# Reading a nanobody interface with a phage ATPase domain

The target is an ATPase dynein-related AAA domain-containing protein from unclassified Caudoviricetes; the sequence may represent just one domain. The modelled site combines a largely hydrophobic helix face, the loop before it and a strand near the C-terminus.

Target sequence: MKEKILIIGRPGTGKTDLANVLAELMNYNLVEEVPSAQWLFVNAKPRTVYVSNSITRAEATVYLKDFTVIAVSNL

Starting nanobody: QLQLVESGGGLVQAGGSLRLSCTASGSAYWMGWFRQGPGKEREFVASINWRSGITYYVDSVKGRFTISRDNAKNTLYLQMNSLKSEDTAVYYCAAVRTTGGRRSPHWGKGTRVTVSS

In silico complex, binder last:
């Protein structure tokens, strides 16, 4: 199964910086401003890092089971 | 060039714990852990944003793994608790520096973790 990455969290938590680092380290594509979990379910491509300010962990669990989900620590 | 040396890998029973270390030969603005399981692509595990101190975890390890650092020793740690067989992998330290405005990625050679049931 090809790796698809979704980085979630509130604005200002450094998601874009992490996304750029991961895209560089893994030689993945980077797509920001993803409109919804449902859109990703239909449109996501392998070897791509996605960033969202609005997708919740619960939505990712329901729709995006084949994604690697990365979230800001509660601490 | 920046060198990264991992240690702490080994064989452990499921439910057990290990602590990985990665010592860097110099400073970096980003450091993190990746892993590669048998027959799989290398995947992100955890990172620290060096400027803000904010930590990130892949969902599958949240609550079980803790990333931390010792700035005086240029050392990154990964405390791995409640280990599962699916955590079996070679664990890689990664770092990124900025040189002349460009990102410069660096990888360690890895340390093997085997979780037996």

All structures and outcomes here are computed, so every statement about binding reflects a predicted interface rather than a measurement. Numbering is sequential along each chain, not by an antibody scheme, and residues are the nanobody's unless marked as the target's. Each step makes a substitution in the incumbent, the best design so far, and is compared with it.

## 1. Position 103

What does serine in place of Arg103 do?

The ranking hardly moves, and the starting design remains the incumbent. Arginine lies against target Asn20 and Glu24, whereas serine only grazes the latter, suggesting that this packing contributes little.

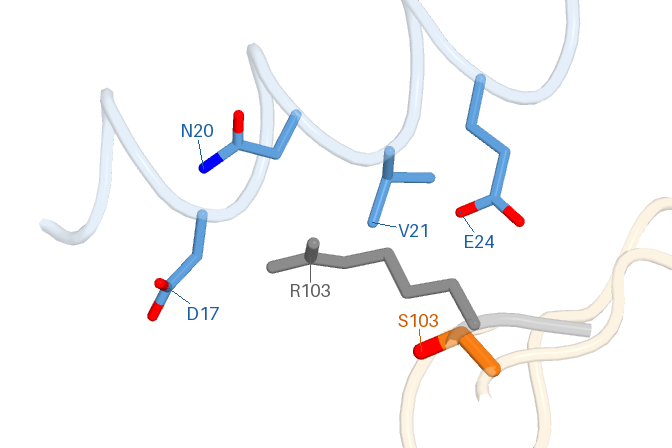
Serine (orange) in place of Arg103 (gray), with target Asp17, Asn20, Val21 and Glu24 (blue). Here and below, any dashes link polar atoms that lie close in one sampled model; some don't hold up in repeat predictions, and the text doesn't count them.

## 2. Position 29

How does alanine in place of Tyr29 fare?

It scores about level with the incumbent, so tyrosine stays. The ring rests on target Val21, while alanine makes no lasting contact. That interaction appears dispensable.

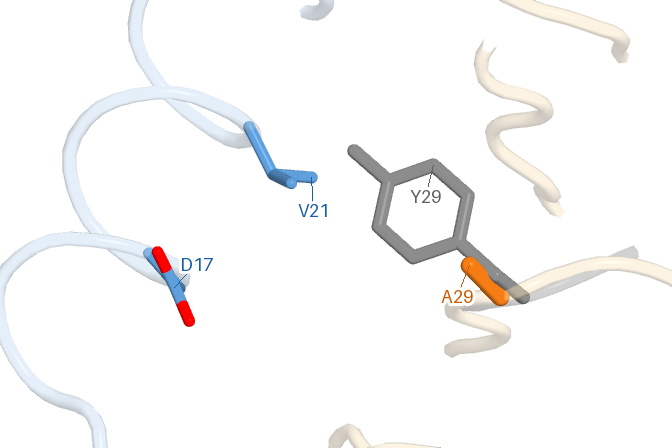
Alanine in place of Tyr29, with target Asp17 and Val21.

## 3. Position 54

What follows from methionine in place of Ile54?

The modelled interface is about as good as before, and isoleucine is retained. Packing shifts from target Thr13 in the loop to target Val72 in the strand, apparently an even trade.

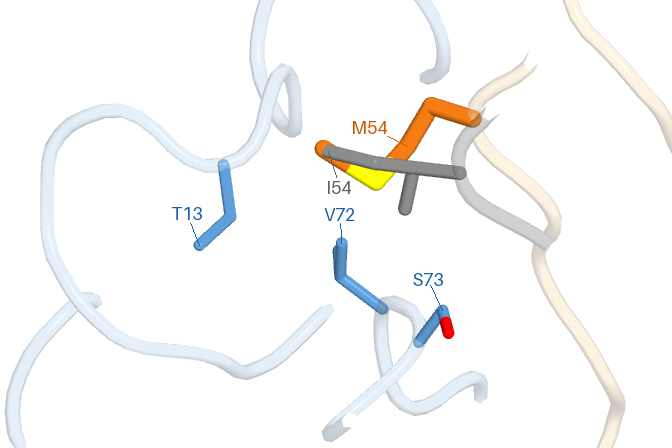
Methionine in place of Ile54, with target Thr13, Val72 and Ser73.

## 4. Position 55

How does isoleucine in place of Thr55 rank?

It ranks better and becomes the incumbent. Both residues form a backbone-to-backbone hydrogen bond with target Ser73, but threonine's additional hydrogen bond to that serine gives way to packing. Isoleucine may help by keeping the branched shape that suits a strand while offering more nonpolar surface.

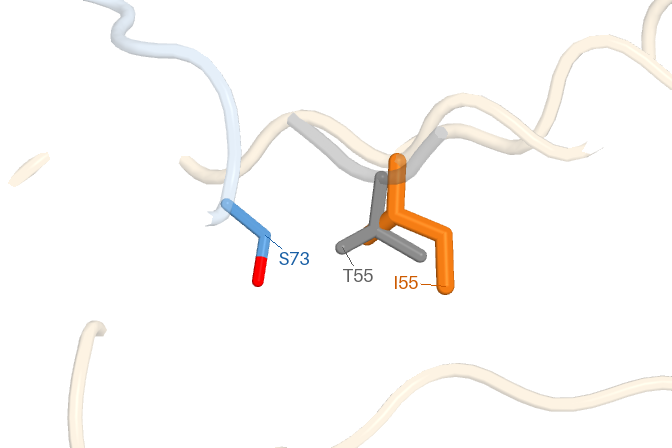
Isoleucine in place of Thr55, with target Ser73.

## 5. Position 56

What happens with histidine in place of Tyr56?

The modelled interface deteriorates, so tyrosine stays. Tyrosine nestles among target Ile7, Lys15, Leu18, Ile70, Ala71 and Val72, and hydrogen-bonds to target Thr13 and Lys15. Histidine still bonds to the backbone of target Thr13 but packs only against target Gly14, Leu18 and Val72. Neighboring Ile55 and Tyr57 also lose their backbone bonds to the target strand. The smaller, more polar ring probably fills this pocket less well.

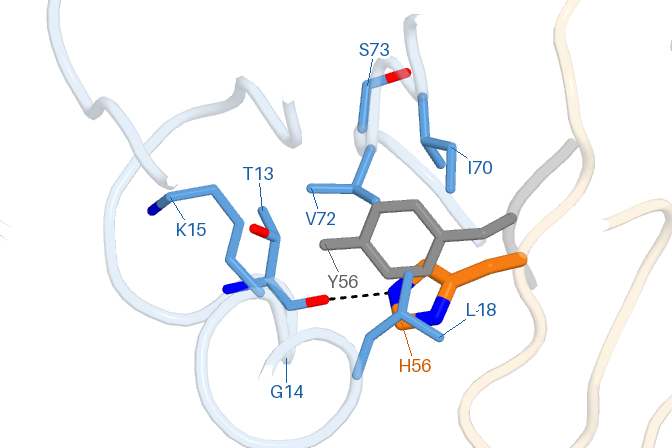
Histidine in place of Tyr56, with target Thr13, Gly14, Leu18 and Val72.

## 6. Position 105

Where does alanine in place of Pro105 leave the design?

It scores below the incumbent and is set aside. Proline touches target Glu24 and Leu25; alanine reaches only the leucine. Farther away, Ile55 loses hold of target Ser73, and Tyr56 of target Ile7, so the cost may be indirect.

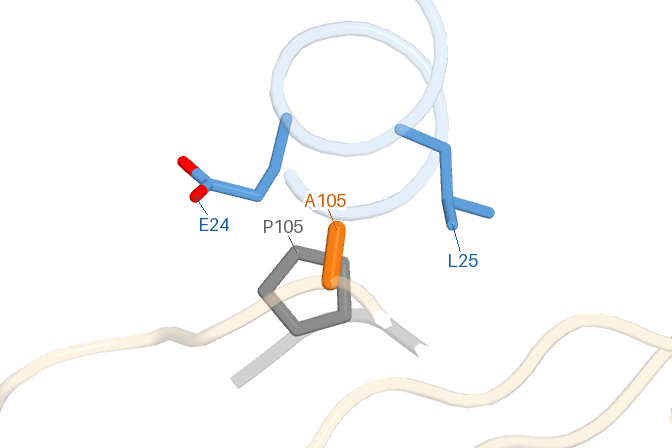
Alanine in place of Pro105, with target Glu24 and Leu25.

## 7. Position 56

What is the effect of glutamine in place of Tyr56?

It is predicted to impair binding and is dropped. Of tyrosine's partners, glutamine keeps only target Leu18 and Val72, with no hydrogen bonds. Trp30 also parts from target Leu18, and Phe34 from target Met26. A flexible amide seems a poor replacement for a broad ring in these hydrophobic surroundings.

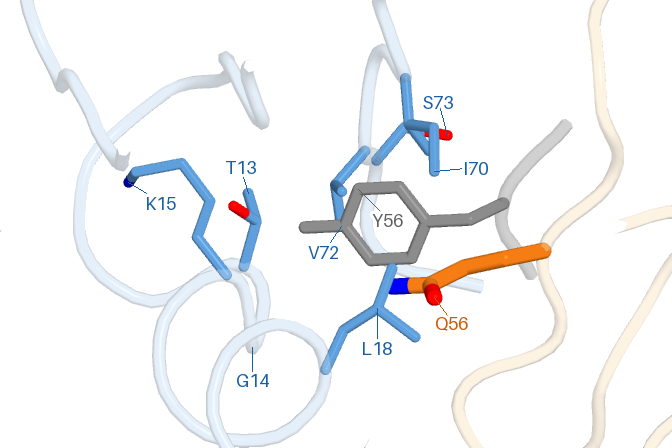
Glutamine in place of Tyr56, with target Thr13, Leu18, Ile70 and Val72.

## 8. Position 47

How does glycine in place of Ser47 compare?

It ranks about the same, and serine stays. Serine's faint contact with target Leu18 disappears, and Tyr56 gains a hydrogen bond to the backbone of target Gly14. The contacts with target Ser73 and Ile7 lost in step 6 vanish here too, so losing them does not always carry a net penalty.

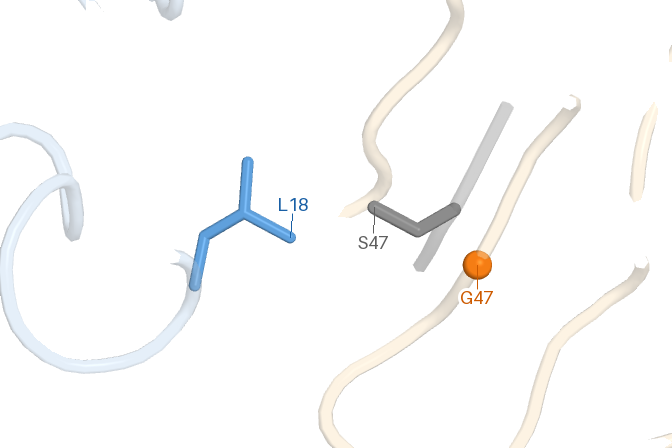
Glycine in place of Ser47, with target Leu18.

## 9. Position 105

What comes of asparagine in place of Pro105?

The calculation shows no clear preference, so proline remains. Like alanine, asparagine keeps target Leu25 and gives up target Glu24, suggesting that the glutamate contact is not essential. Elsewhere, Val58 meets target Thr68, while Ala94 leaves target Leu25 and Arg103 leaves target Asn20.

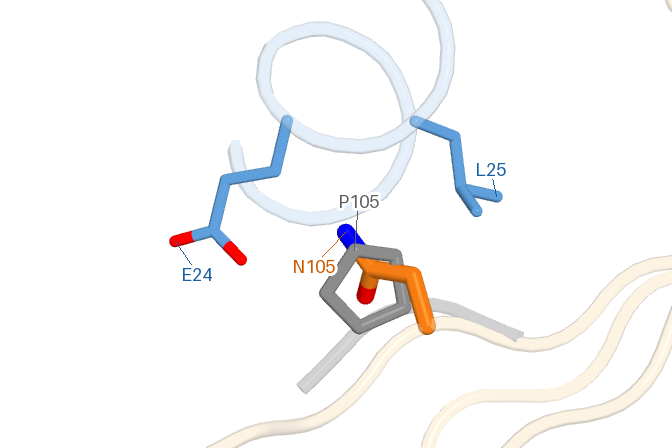
Asparagine in place of Pro105, with target Glu24 and Leu25.

## 10. Position 49

How does tryptophan in place of Asn49 fare?

The modelled interface improves, and Trp49 joins Ile55 in the incumbent. A hydrogen bond to target Asp17 is exchanged for packing against target Asp17 and Leu18, plausibly because the large ring covers more of the helix. Arg103 also trades its contact with target Asn20 for a salt bridge to target Glu24, which may contribute.

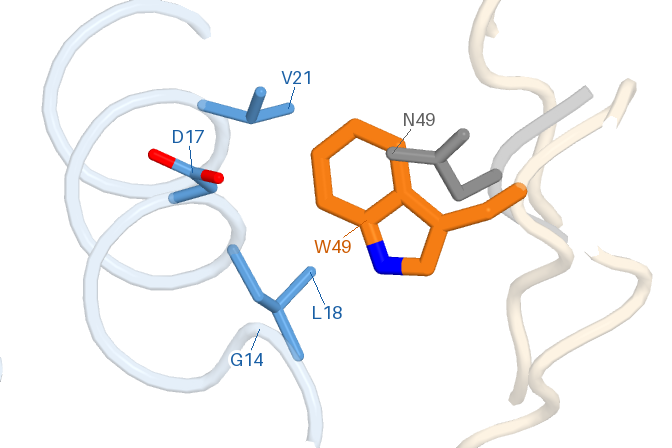
Tryptophan in place of Asn49, with target Gly14, Asp17, Leu18 and Val21.

## 11. Position 56

What does phenylalanine in place of Tyr56 do?

Predicted binding is essentially unchanged, and tyrosine is kept. Phenylalanine preserves the packing but, lacking the hydroxyl, loses the hydrogen bonds to target Thr13 and Lys15. Alongside histidine and glutamine, this points to the large hydrophobic ring as the feature that matters.

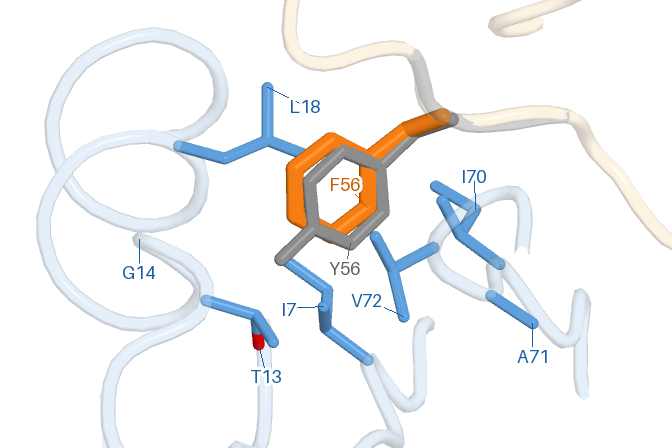
Phenylalanine in place of Tyr56, with target Ile7, Thr13, Leu18, Ile70 and Val72.

## 12. Position 105

With Trp49 present, how does alanine in place of Pro105 rank?

It roughly ties with the incumbent and is not adopted. Alanine again keeps target Leu25 and loses target Glu24, but the distant losses of step 6 do not recur. The effect of a substitution can evidently depend on the surrounding design.

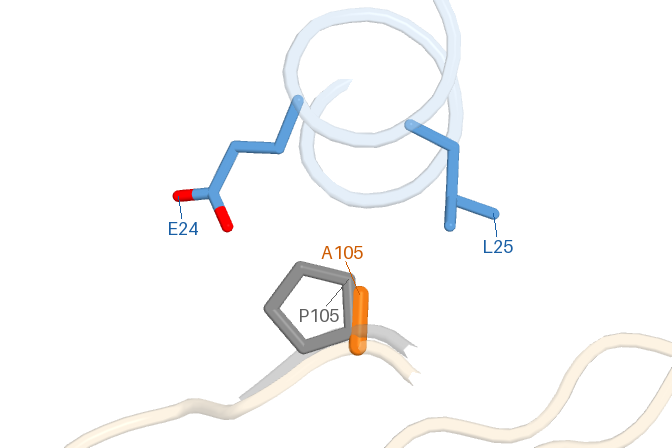
Alanine in place of Pro105, with target Glu24 and Leu25.

## 13. Position 54

What happens with leucine in place of Ile54?

It is disfavored by the calculation, so isoleucine stays. In this incumbent, isoleucine only brushes target Thr13 and Val72, and leucine holds no stable contact. Among other shifts, Ile55 loses its backbone bond and packing with target Ser73, and Trp49 moves from target Leu18 to target Val21. The altered branching may unsettle these neighbors.

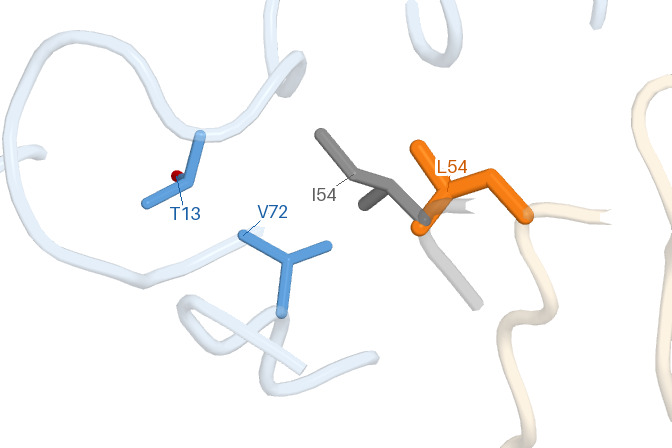
Leucine in place of Ile54, with target Thr13 and Val72.

## 14. Position 94

How does isoleucine in place of Ala94 compare?

It scores above the incumbent and is carried forward. Both side chains sit against target Leu25, although Trp107 loses its contact with that leucine after the substitution. The larger aliphatic group may fit more snugly, but the contacts alone do not explain the gain.

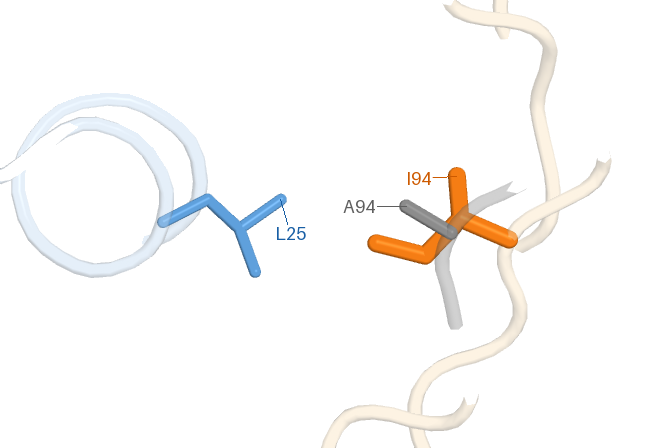
Isoleucine in place of Ala94, with target Leu25.

## 15. Position 47

What follows from asparagine in place of Ser47?

The design ranks far worse and is discarded. Either residue merely skims target Leu18, so the contacts offer no explanation. Since glycine is tolerated in step 8, one possibility is that there is little room for anything larger than serine.

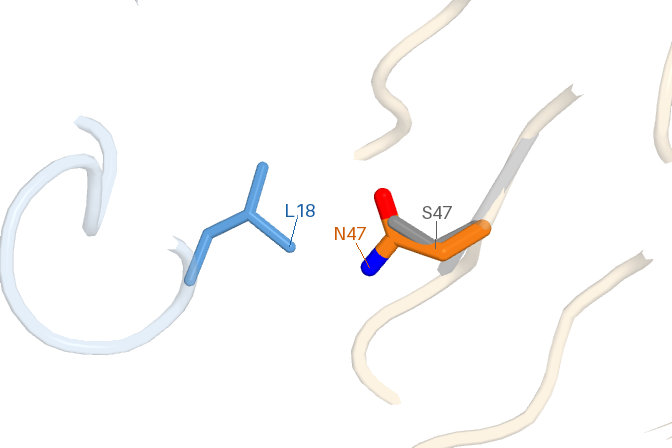
Asparagine in place of Ser47, with target Leu18.

## 16. Position 49

What is the effect of isoleucine in place of Trp49?

The modelled interface deteriorates, and tryptophan stays. Packing against target Asp17 and Leu18 dwindles to glancing contact with target Gly14 and Asp17. Despite some new contacts elsewhere, Trp30 loses target Leu22 and Leu25. Hydrophobicity alone seems insufficient without tryptophan's reach.

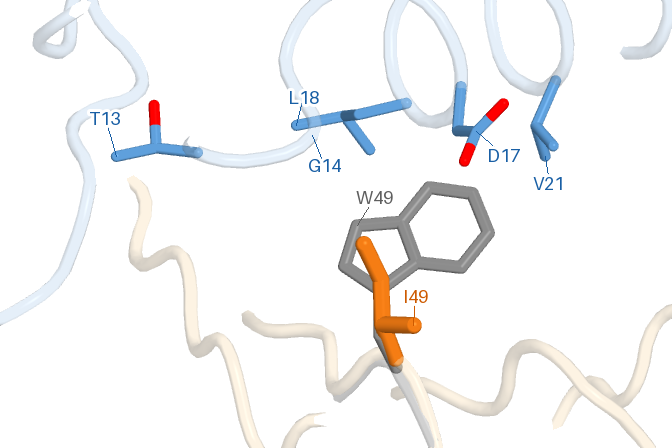
Isoleucine in place of Trp49, with target Gly14, Asp17 and Leu18.

## The resulting design and what the target wants

The best design carries tryptophan in place of Asn49, isoleucine in place of Thr55 and isoleucine in place of Ala94. It ranks far better than the start, and its interface is predicted with confidence.

Final nanobody: QLQLVESGGGLVQAGGSLRLSCTASGSAYWMGWFRQGPGKEREFVASIWWRSGIIYYVDSVKGRFTISRDNAKNTLYLQMNSLKSEDTAVYYCIAVRTTGGRRSPHWGKGTRVTVSS

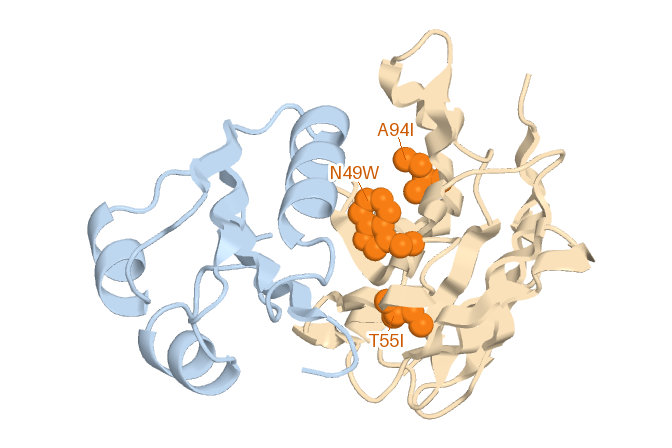
The final complex, with the target pale blue, the nanobody pale orange and the substituted side chains as orange spheres.

The predictions favor hydrophobic cover for the target helix: a broad aromatic residue at 49 over target Asp17 and Leu18, and a larger aliphatic residue at 94 against target Leu25. Trp30, Phe34 and Phe44 extend that cover, though their contributions are untested.

Along the target strand, Ile55, Tyr57 and Asp59 make backbone hydrogen bonds with target Ser73, Ala71 and Val69, respectively, and Asp59 adds a salt bridge to target Arg57. The calculation prefers isoleucine to threonine at 55. Between helix and strand, it favors tyrosine or phenylalanine at 56.

Positions 29 and 103 appear tolerant in the starting design, while alanine at 105 depends on context. The predictions argue against smaller polar residues at 56, isoleucine at 49, leucine at 54 and especially asparagine at 47, where they favor staying as small as serine or glycine.